# Minibinder variants against a DUF2513 domain-containing protein

Target, a DUF2513 domain-containing protein: MDLIRAIVLAIRNHEARPSASEIQQAIGDVDDGVFLYHIEMVTQGALVSGIDTGPRKDRYGKANLALTWAGQEFADNILNHSVWASAKKTLDDANLESASFEVWSQIAIAKITELCTPATDR

Starting binder: SIFSPEERALFFSSRGNRRLFAEHMRRLADLARSLAAQGYSREEIIRIVGEERARYAAEYDEEKEEAQ

Backbone model:
């Protein structure tokens, strides 16, 4: 989860639409195999999209990366520490070790709605 | 598409993508506050805002794909 968070935030903060190699460089000291696994997870989990290239243009064959809507929501939830803590508590209370990205999105929507409800002791 | 030509240009960069997302999240938050002020229940607000969010999400992702 920590590397997924780092990848998503690095893409979000990039001025352009980066390649996967550019993201690995931005994150720093990450084993190539570990990075490949996690970049595949975020693309297959629909947090990130881009174009598939040959290995000559990008070591991992992925370029023009950008967050999907779900990826943007995931990033916002990470940056809001209280939403992150609430999502983790919900998963822990349901006795789940890890949640799919879809579960994170549903928790994020519920939390956004809660934050937007009038603040009379929510 | 629900996006203006000016909005479509924002899809070519992560900064633009982020700006569009933030603007539309603000619209969803405004909708939720409006529904709360009208007396809708939390479950009704989640449903209505969720439907609108799904529409924005689909259009956003489609336009982002076209802007490659």
């Amino acid at each position: 989860m920590d590397l997924i968070r780092a990848i998503v935030l690095a893409i979000r903060n990039h001025e352009a639409r980066p390649s996967a190699s550019e993201i690995q460089q931005a994150i720093g000291d990450v084993d190539d195999g570990v990075f490949l696994y996690h970049i595949e997870m975020v693309t297959q989990g629909a947090l990130v999209s881009g174009i598939d290239t040959g290995p000559r243009k990008d070591r991992y064959g992925k370029a023009n990366l950008a967050l999907t809507w779900a990826g943007q929501e995931f990033a916002d939830n990470i940056l809001n520490h209280s939403v992150w803590a609430s999502a983790k508590k919900t998963l822990d209370d349901a006795n789940l070790e890890s949640a799919s990205f879809e579960v994170w999105s549903q928790i994020a929507i519920a939390k956004i709605t809660e934050l937007c409800t009038p603040a009379t002791d929510r | 598409s629900i996006f203006s030509p000016e909005e479509r240009a924002l899809f070519f960069s992560s900064r633009g993508n982020r700006r569009l997302f933030a603007e539309h999240m603000r619209r969803l938050a405004d909708l939720a506050r409006s529904l709360a002020a009208q007396g809708y229940s939390r479950e009704e607000i989640i449903r209505i805002v969720g439907e609108e969010r799904a529409r924005y999400a689909a259009e956003y992702d489609e336009e982002k794909e076209e802007a490659q």

All structures and binding outcomes below came from computed predictions of the interface, not from measurement.

## The junction of binder helices 1 and 2

Round 1 put aspartate in place of Phe11 and glutamate in place of Ser14. Phe11 had hydrogen-bonded through its backbone to target Arg17, and Ser14 to the backbone of target Ile11 and Ala16. The pair was predicted to be harmful, so the starting binder remained the parent, the best design so far and the base for the next swap. No reliable pose emerged, and the two effects could not be separated.

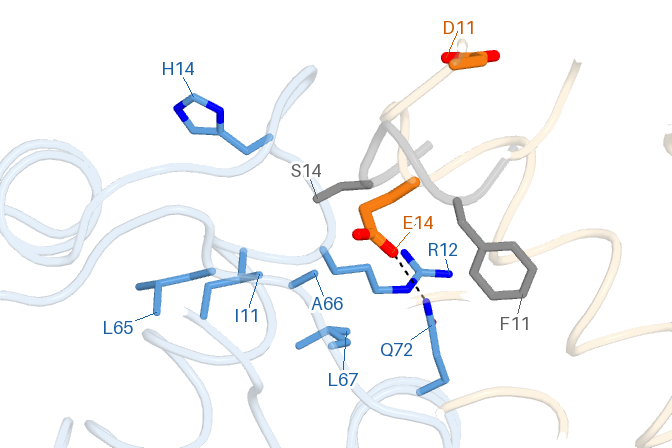
Aspartate in place of Phe11 and glutamate in place of Ser14, with old side chains gray, new ones orange, and target residues including Ile11, Arg12 and His14 blue. These views use one predicted model apiece and draw its polar contacts as dashes; only those that persist from model to model count as bonds in the text.

Round 2 tested only aspartate in place of Ser14, the partner of that target backbone. The predicted effect was negative. The binder could not be placed with confidence, perhaps because a carboxylate cannot donate a hydrogen bond as a hydroxyl does.

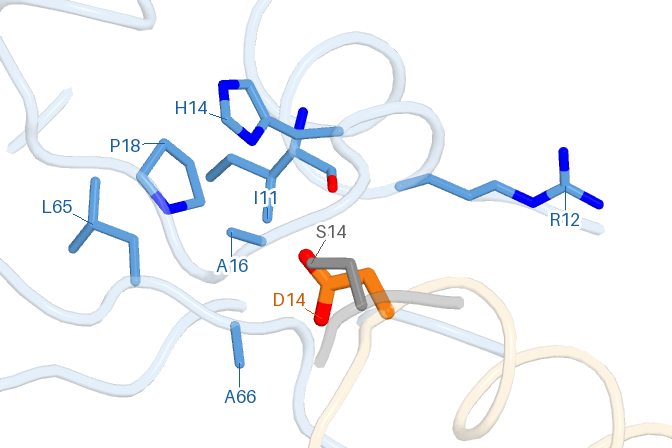
Aspartate in place of Ser14, with target Ile11, Arg12, His14 and Ala16.

Round 3 introduced arginine in place of binder Phe12, which only grazed target Arg17. The swap was predicted to be helpful and entered the parent. The arginine made equally little contact, so the contacts did not explain the gain.

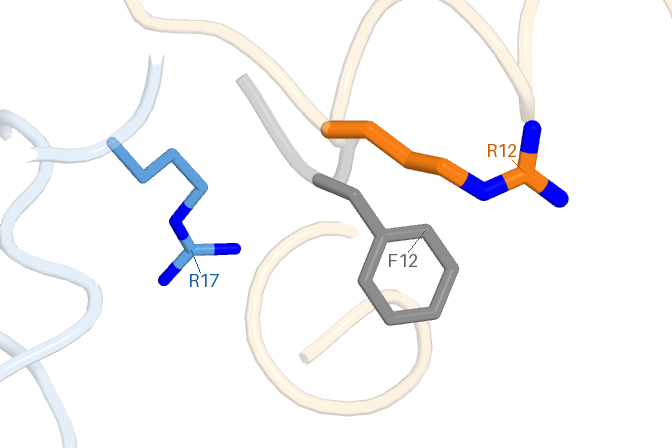
Arginine in place of binder Phe12, with target Arg17.

## Binder helices 2 and 3 around target Trp69

Round 4 combined histidine in place of Phe21 with methionine in place of Ile45. Phe21, on helix 2, had rested against target Trp69, Gln72 and Glu73, while Ile45 had no persistent target contact in this parent. The predicted effect was strongly negative. With no dependable pose, this round could not assign the loss to either swap.

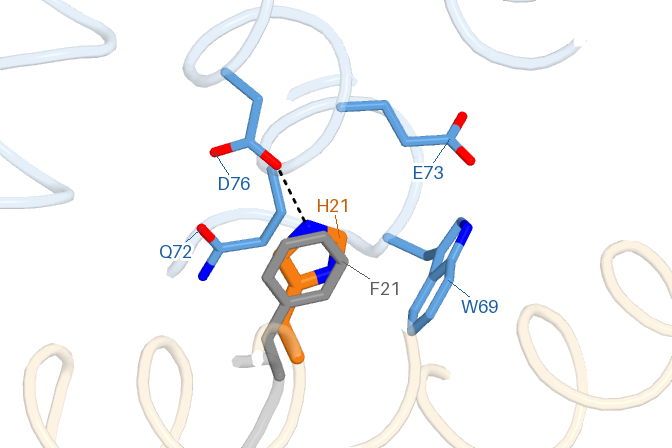
Histidine in place of Phe21, with target Trp69, Gln72, Glu73 and Asp76.

Round 5 put leucine in place of Lys64 on helix 3. The lysine had lain against target Ala66, Leu67 and Thr68 and hydrogen-bonded to target Ser49. Its backbone bonded to target Arg17, whose positive charge sat near its own. The predicted effect was positive, and the leucine was carried forward. It kept the backbone bond and packed against target Arg17, Ala66 and Thr68, while binder Gln68 took over the bond to Ser49. Relief of charge repulsion plausibly contributed.

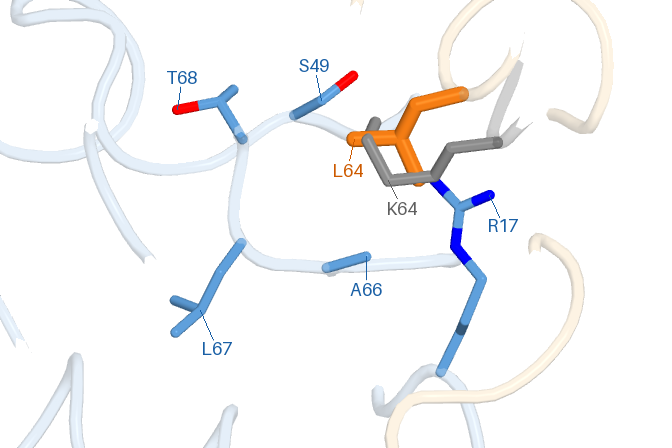
Leucine in place of Lys64, with target Arg17, Ser49, Ala66, Leu67 and Thr68.

Round 6 isolated histidine in place of Phe21, whose ring met target Trp69, Gln72 and Glu73. This was predicted to be harmful. Histidine retained Trp69 and Gln72 and gained a hydrogen bond to target Asp76, but lost Glu73. The new bond apparently did not make up for a smaller, more polar ring.

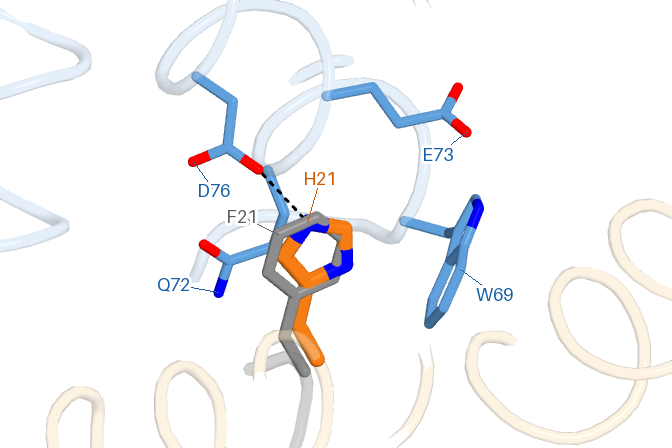
Histidine in place of Phe21, shown with target Trp69, Gln72, Glu73 and Asp76.

Round 7 tried methionine in place of Asp61, which hydrogen-bonded to the backbone of target Trp69. The predicted effect was negative. Methionine lay against target Thr68, but the bond was gone, as were several packing contacts elsewhere. The swap probably left a target backbone group without a polar partner.

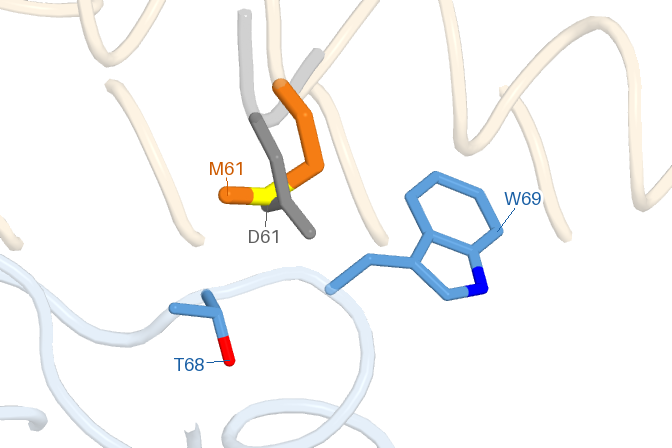
Methionine in place of Asp61, with target Thr68 and Trp69.

In round 8, phenylalanine went in place of Ala57, whose methyl group sat against target Trp69. It was predicted to be very harmful. No reliable pose was found, and the likeliest cause was a lack of room for a ring so close to the tryptophan.

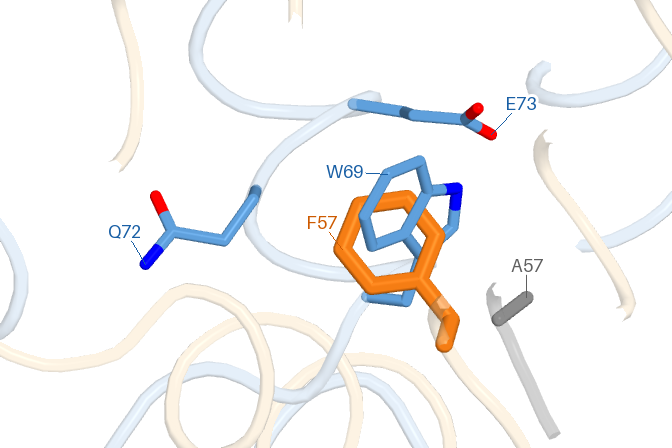
Phenylalanine in place of Ala57, laid onto the parent's pose, with target Trp69, Gln72 and Glu73.

Round 9 put histidine in place of Tyr60, which packed against target Thr68 and Trp69 and hydrogen-bonded to target Gln72. A large negative effect was predicted. The binder's placement became uncertain, possibly because the shorter histidine could not supply both the packing and the hydrogen bond.

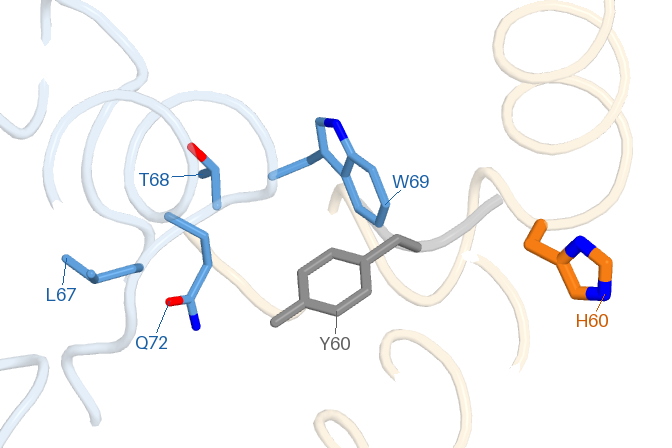
Histidine in place of Tyr60, laid onto the parent's pose, with target Leu67, Thr68, Trp69 and Gln72.

Round 10 paired lysine in place of Ser13 with methionine in place of Arg53. Ser13 had only brushed target Glu15, Ala16 and Arg17, whereas Arg53 contacted target Trp69 and Ile109 and formed a salt bridge with target Glu73. Together the swaps were predicted to be very harmful. No trustworthy pose resulted. Loss of the salt bridge was a plausible cause, although neither swap was tested alone.

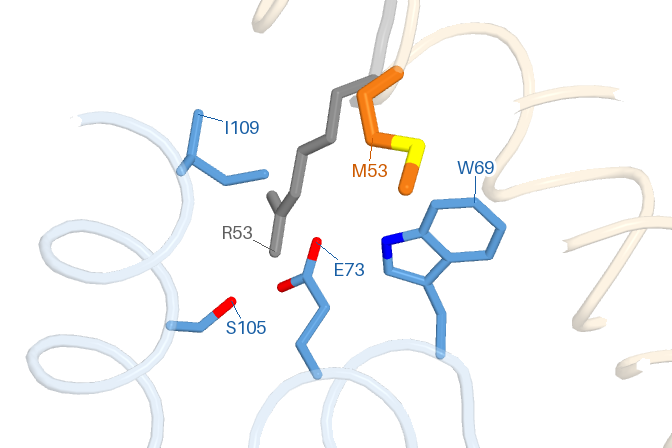
Methionine in place of Arg53, laid onto the parent's pose, with target Trp69, Glu73, Ser105 and Ile109.

Round 11 introduced glutamate in place of Ala22 and valine in place of Leu64. Ala22 had no lasting target contact, and Leu64 lay against target Arg17, Ala66 and Thr68. The pair was predicted to be helpful, and both swaps passed into the parent. Glu22 formed a salt bridge with target Arg12, while Val64 kept the backbone bond to Arg17 but gave up the packing. The added negative charge may have offset the closeness of binder Arg18 to target Arg12, but the gain could be credited only to the pair.

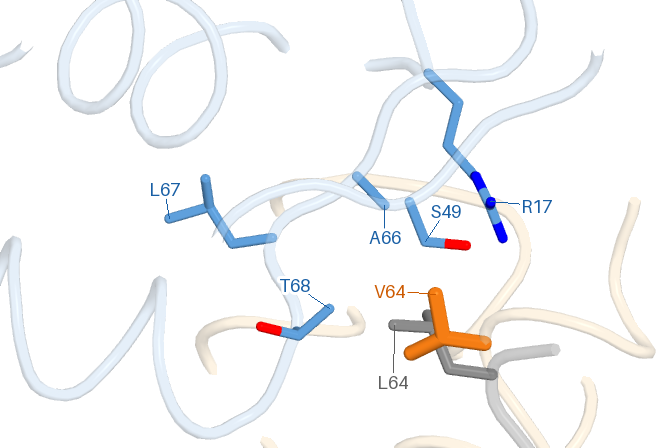
Valine in place of Leu64, with target Arg17, Ser49, Ala66, Leu67 and Thr68.

Round 12 tested threonine in place of Phe21, which in this parent touched target Trp69, Gln72, Glu73 and Asp76. The predicted effect was strongly negative. The complex could not be modelled confidently, and a short, branched side chain presumably left much of that surface uncovered.

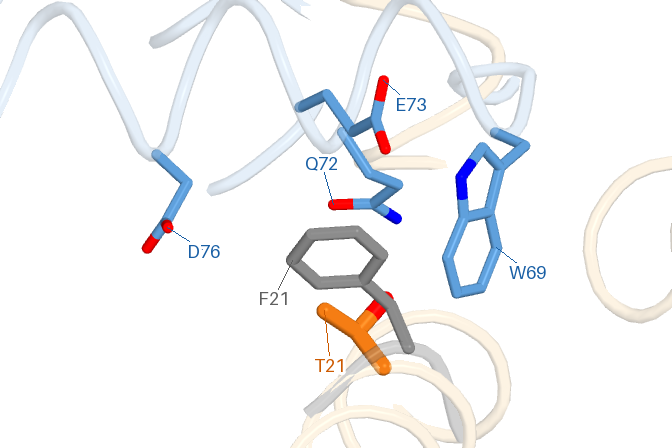
Threonine in place of Phe21, laid onto the parent's pose, with target Trp69, Gln72, Glu73 and Asp76.

Round 13 put methionine in place of Phe21, over the same target patch. The swap was predicted to be very harmful. Methionine reached target Trp69 and Gln72 but not Glu73 or Asp76. Taken with histidine and threonine, this suggested that the site favored a broad, nonpolar ring and that hydrophobicity alone was insufficient.

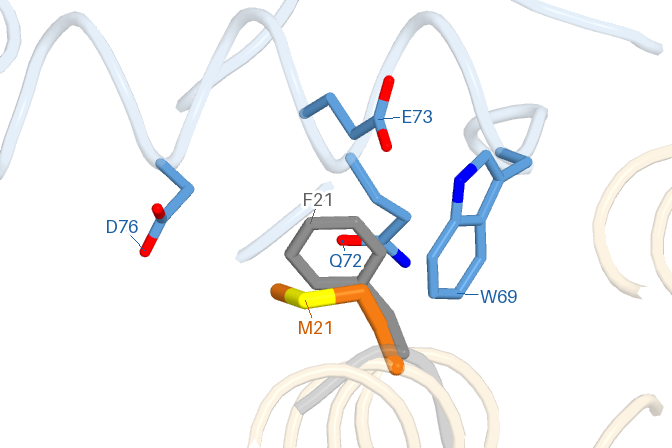
Methionine in place of Phe21, with target Trp69, Gln72, Glu73 and Asp76.

## The rim of the interface

Round 14 combined tryptophan in place of Ser14 with tryptophan in place of Glu65. Ser14 had bonded to the target backbone through its side chain, at Ile11 and Ala16, and through its main chain, at Glu15 and Ala16. Glu65 had scarcely reached target Ser49. The predicted effect was large and negative. Trp14 lay against target His14 and Glu15 and bonded to the Glu15 backbone, while Trp65 made little contact. Binder Phe11 lost its bond to target Arg17, and binder Arg15 its salt bridge to Glu15. Bulk at position 14 may have shifted this segment, though that swap was not isolated.

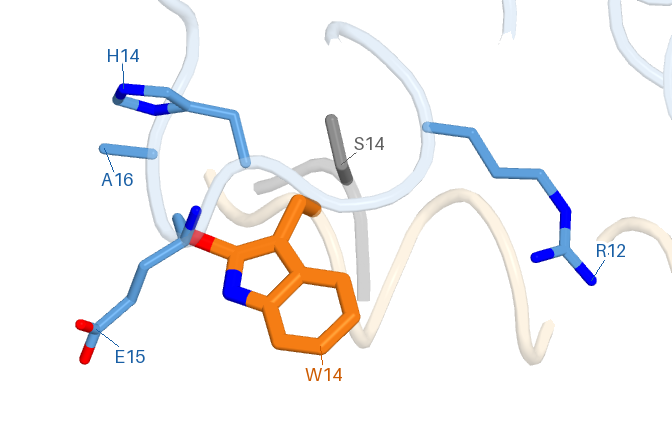
Tryptophan in place of Ser14, with the parent laid onto the new pose and target Arg12, His14, Glu15 and Ala16 drawn.

Round 15 tried alanine in place of Arg33, which leaned on target Cys116. This was predicted to be harmful. Alanine only skimmed target Ser100, and binder Ser14 lost its main-chain bond to target Ala16. The long arginine side chain probably provided packing that a methyl group could not.

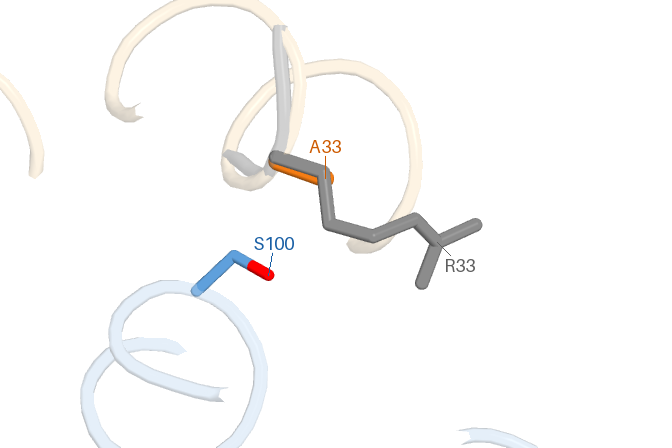
Alanine in place of Arg33, with the parent laid onto the new pose and target Ser100 drawn.

Round 16 put aspartate in place of Phe21 and leucine in place of Gln68. Phe21 had covered the target patch of Trp69, Gln72, Glu73 and Asp76, and the binder's terminal Gln68 had rested on target Ile51. A strongly negative effect was predicted. The pose was unresolved. Aspartate would remove the ring and set a negative charge beside two acidic residues, a likely penalty, although a share from the leucine could not be excluded.

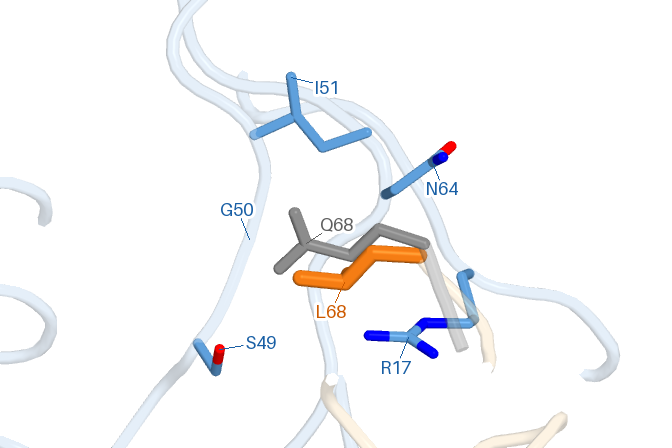
Leucine in place of binder Gln68, with target Arg17, Ser49, Gly50, Ile51 and Asn64.

Round 17 paired glutamate in place of Ser13 with leucine in place of Gln68. The serine had lightly touched target Glu15, Ala16 and Arg17, and the glutamine had contacted target Ile51. The combination was predicted to be very harmful. Glu13 grazed only Glu15, Leu68 packed against target Ile51 and Asn64, and binder Glu22 came close to target Asp76. Repulsion between acidic groups may have contributed, but the two swaps were not separated.

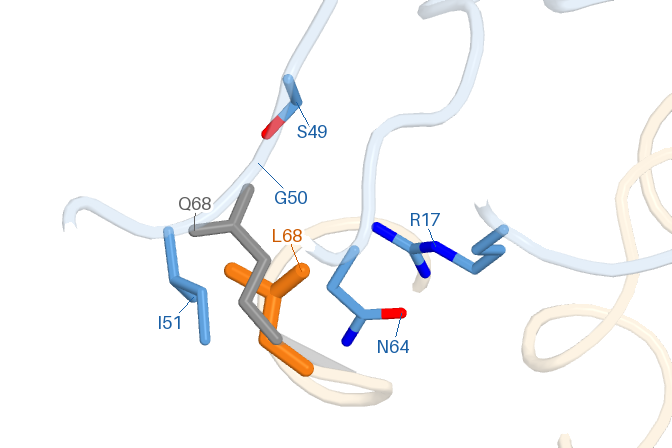
Leucine in place of binder Gln68, shown with target residues including Ser49, Ile51 and Asn64.

Round 18 introduced glycine in place of Ser14, which bonded to the backbone of target Ile11, Glu15 and Ala16, and phenylalanine in place of Gln68, which lay on target Ile51. The predicted effect was strongly negative. Phe68 packed against target Gly50 and Ile51, but Gly14 kept none of the serine's bonds, and binder Arg15 lost its salt bridge to target Glu15. The missing hydroxyl and a more flexible backbone offered one explanation, with the part played by Phe68 unknown.

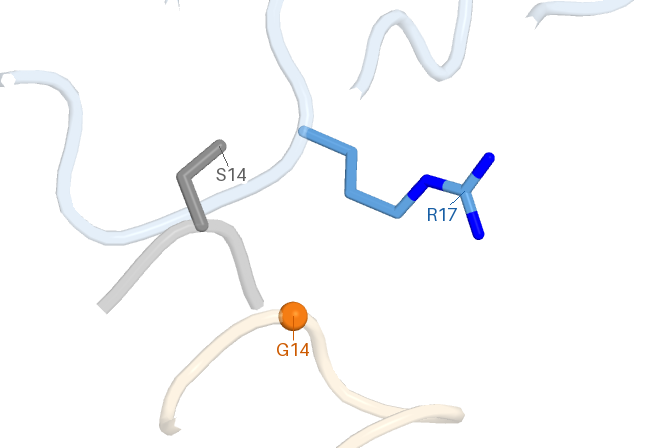
Glycine in place of Ser14, with the parent laid onto the new pose and target Arg17 drawn.

## The interface as a whole

The best design was the variant from round 11, predicted to bind far better than the start. It carried arginine in place of Phe12, glutamate in place of Ala22 and valine in place of Lys64.

Final binder: SIFSPEERALFRSSRGNRRLFEEHMRRLADLARSLAAQGYSREEIIRIVGEERARYAAEYDEEVEEAQ

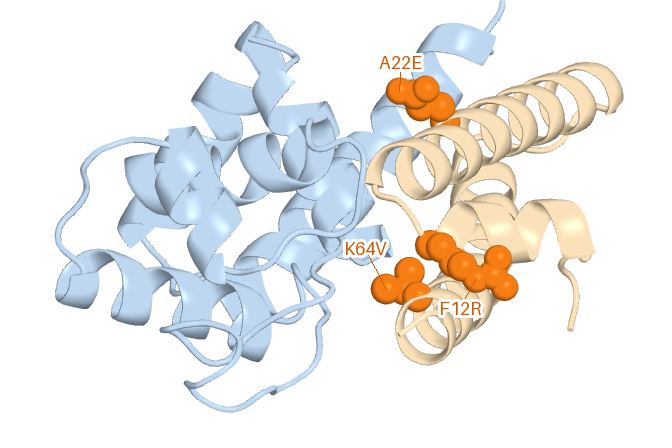
The final complex, with the target pale blue, the binder pale orange and side chains that differ from the start as orange spheres.

The predictions favored a binder built around target Trp69 and its neighbors, with a nonpolar aromatic ring at binder position 21, a small side chain at 57, tyrosine at 60 and a hydrogen-bond acceptor such as aspartate at 61. A small hydroxyl at binder position 14 suited the target backbone near Ile11 and Ala16, and a long side chain at 33 reached target Cys116.

Around these contacts, the favored designs matched charges, pairing binder Arg53 with target Glu73 and binder Glu22 with target Arg12, although neither position was varied alone. They also had an uncharged aliphatic residue at binder position 64, beside target Arg17, and arginine at binder position 12, for no evident structural reason. The predictions argued against bulk at 57, smaller, polar or flexible replacements at 21, lysine at 64, and giving up the hydrogen bonds that binder Ser14 and Asp61 made to the target backbone.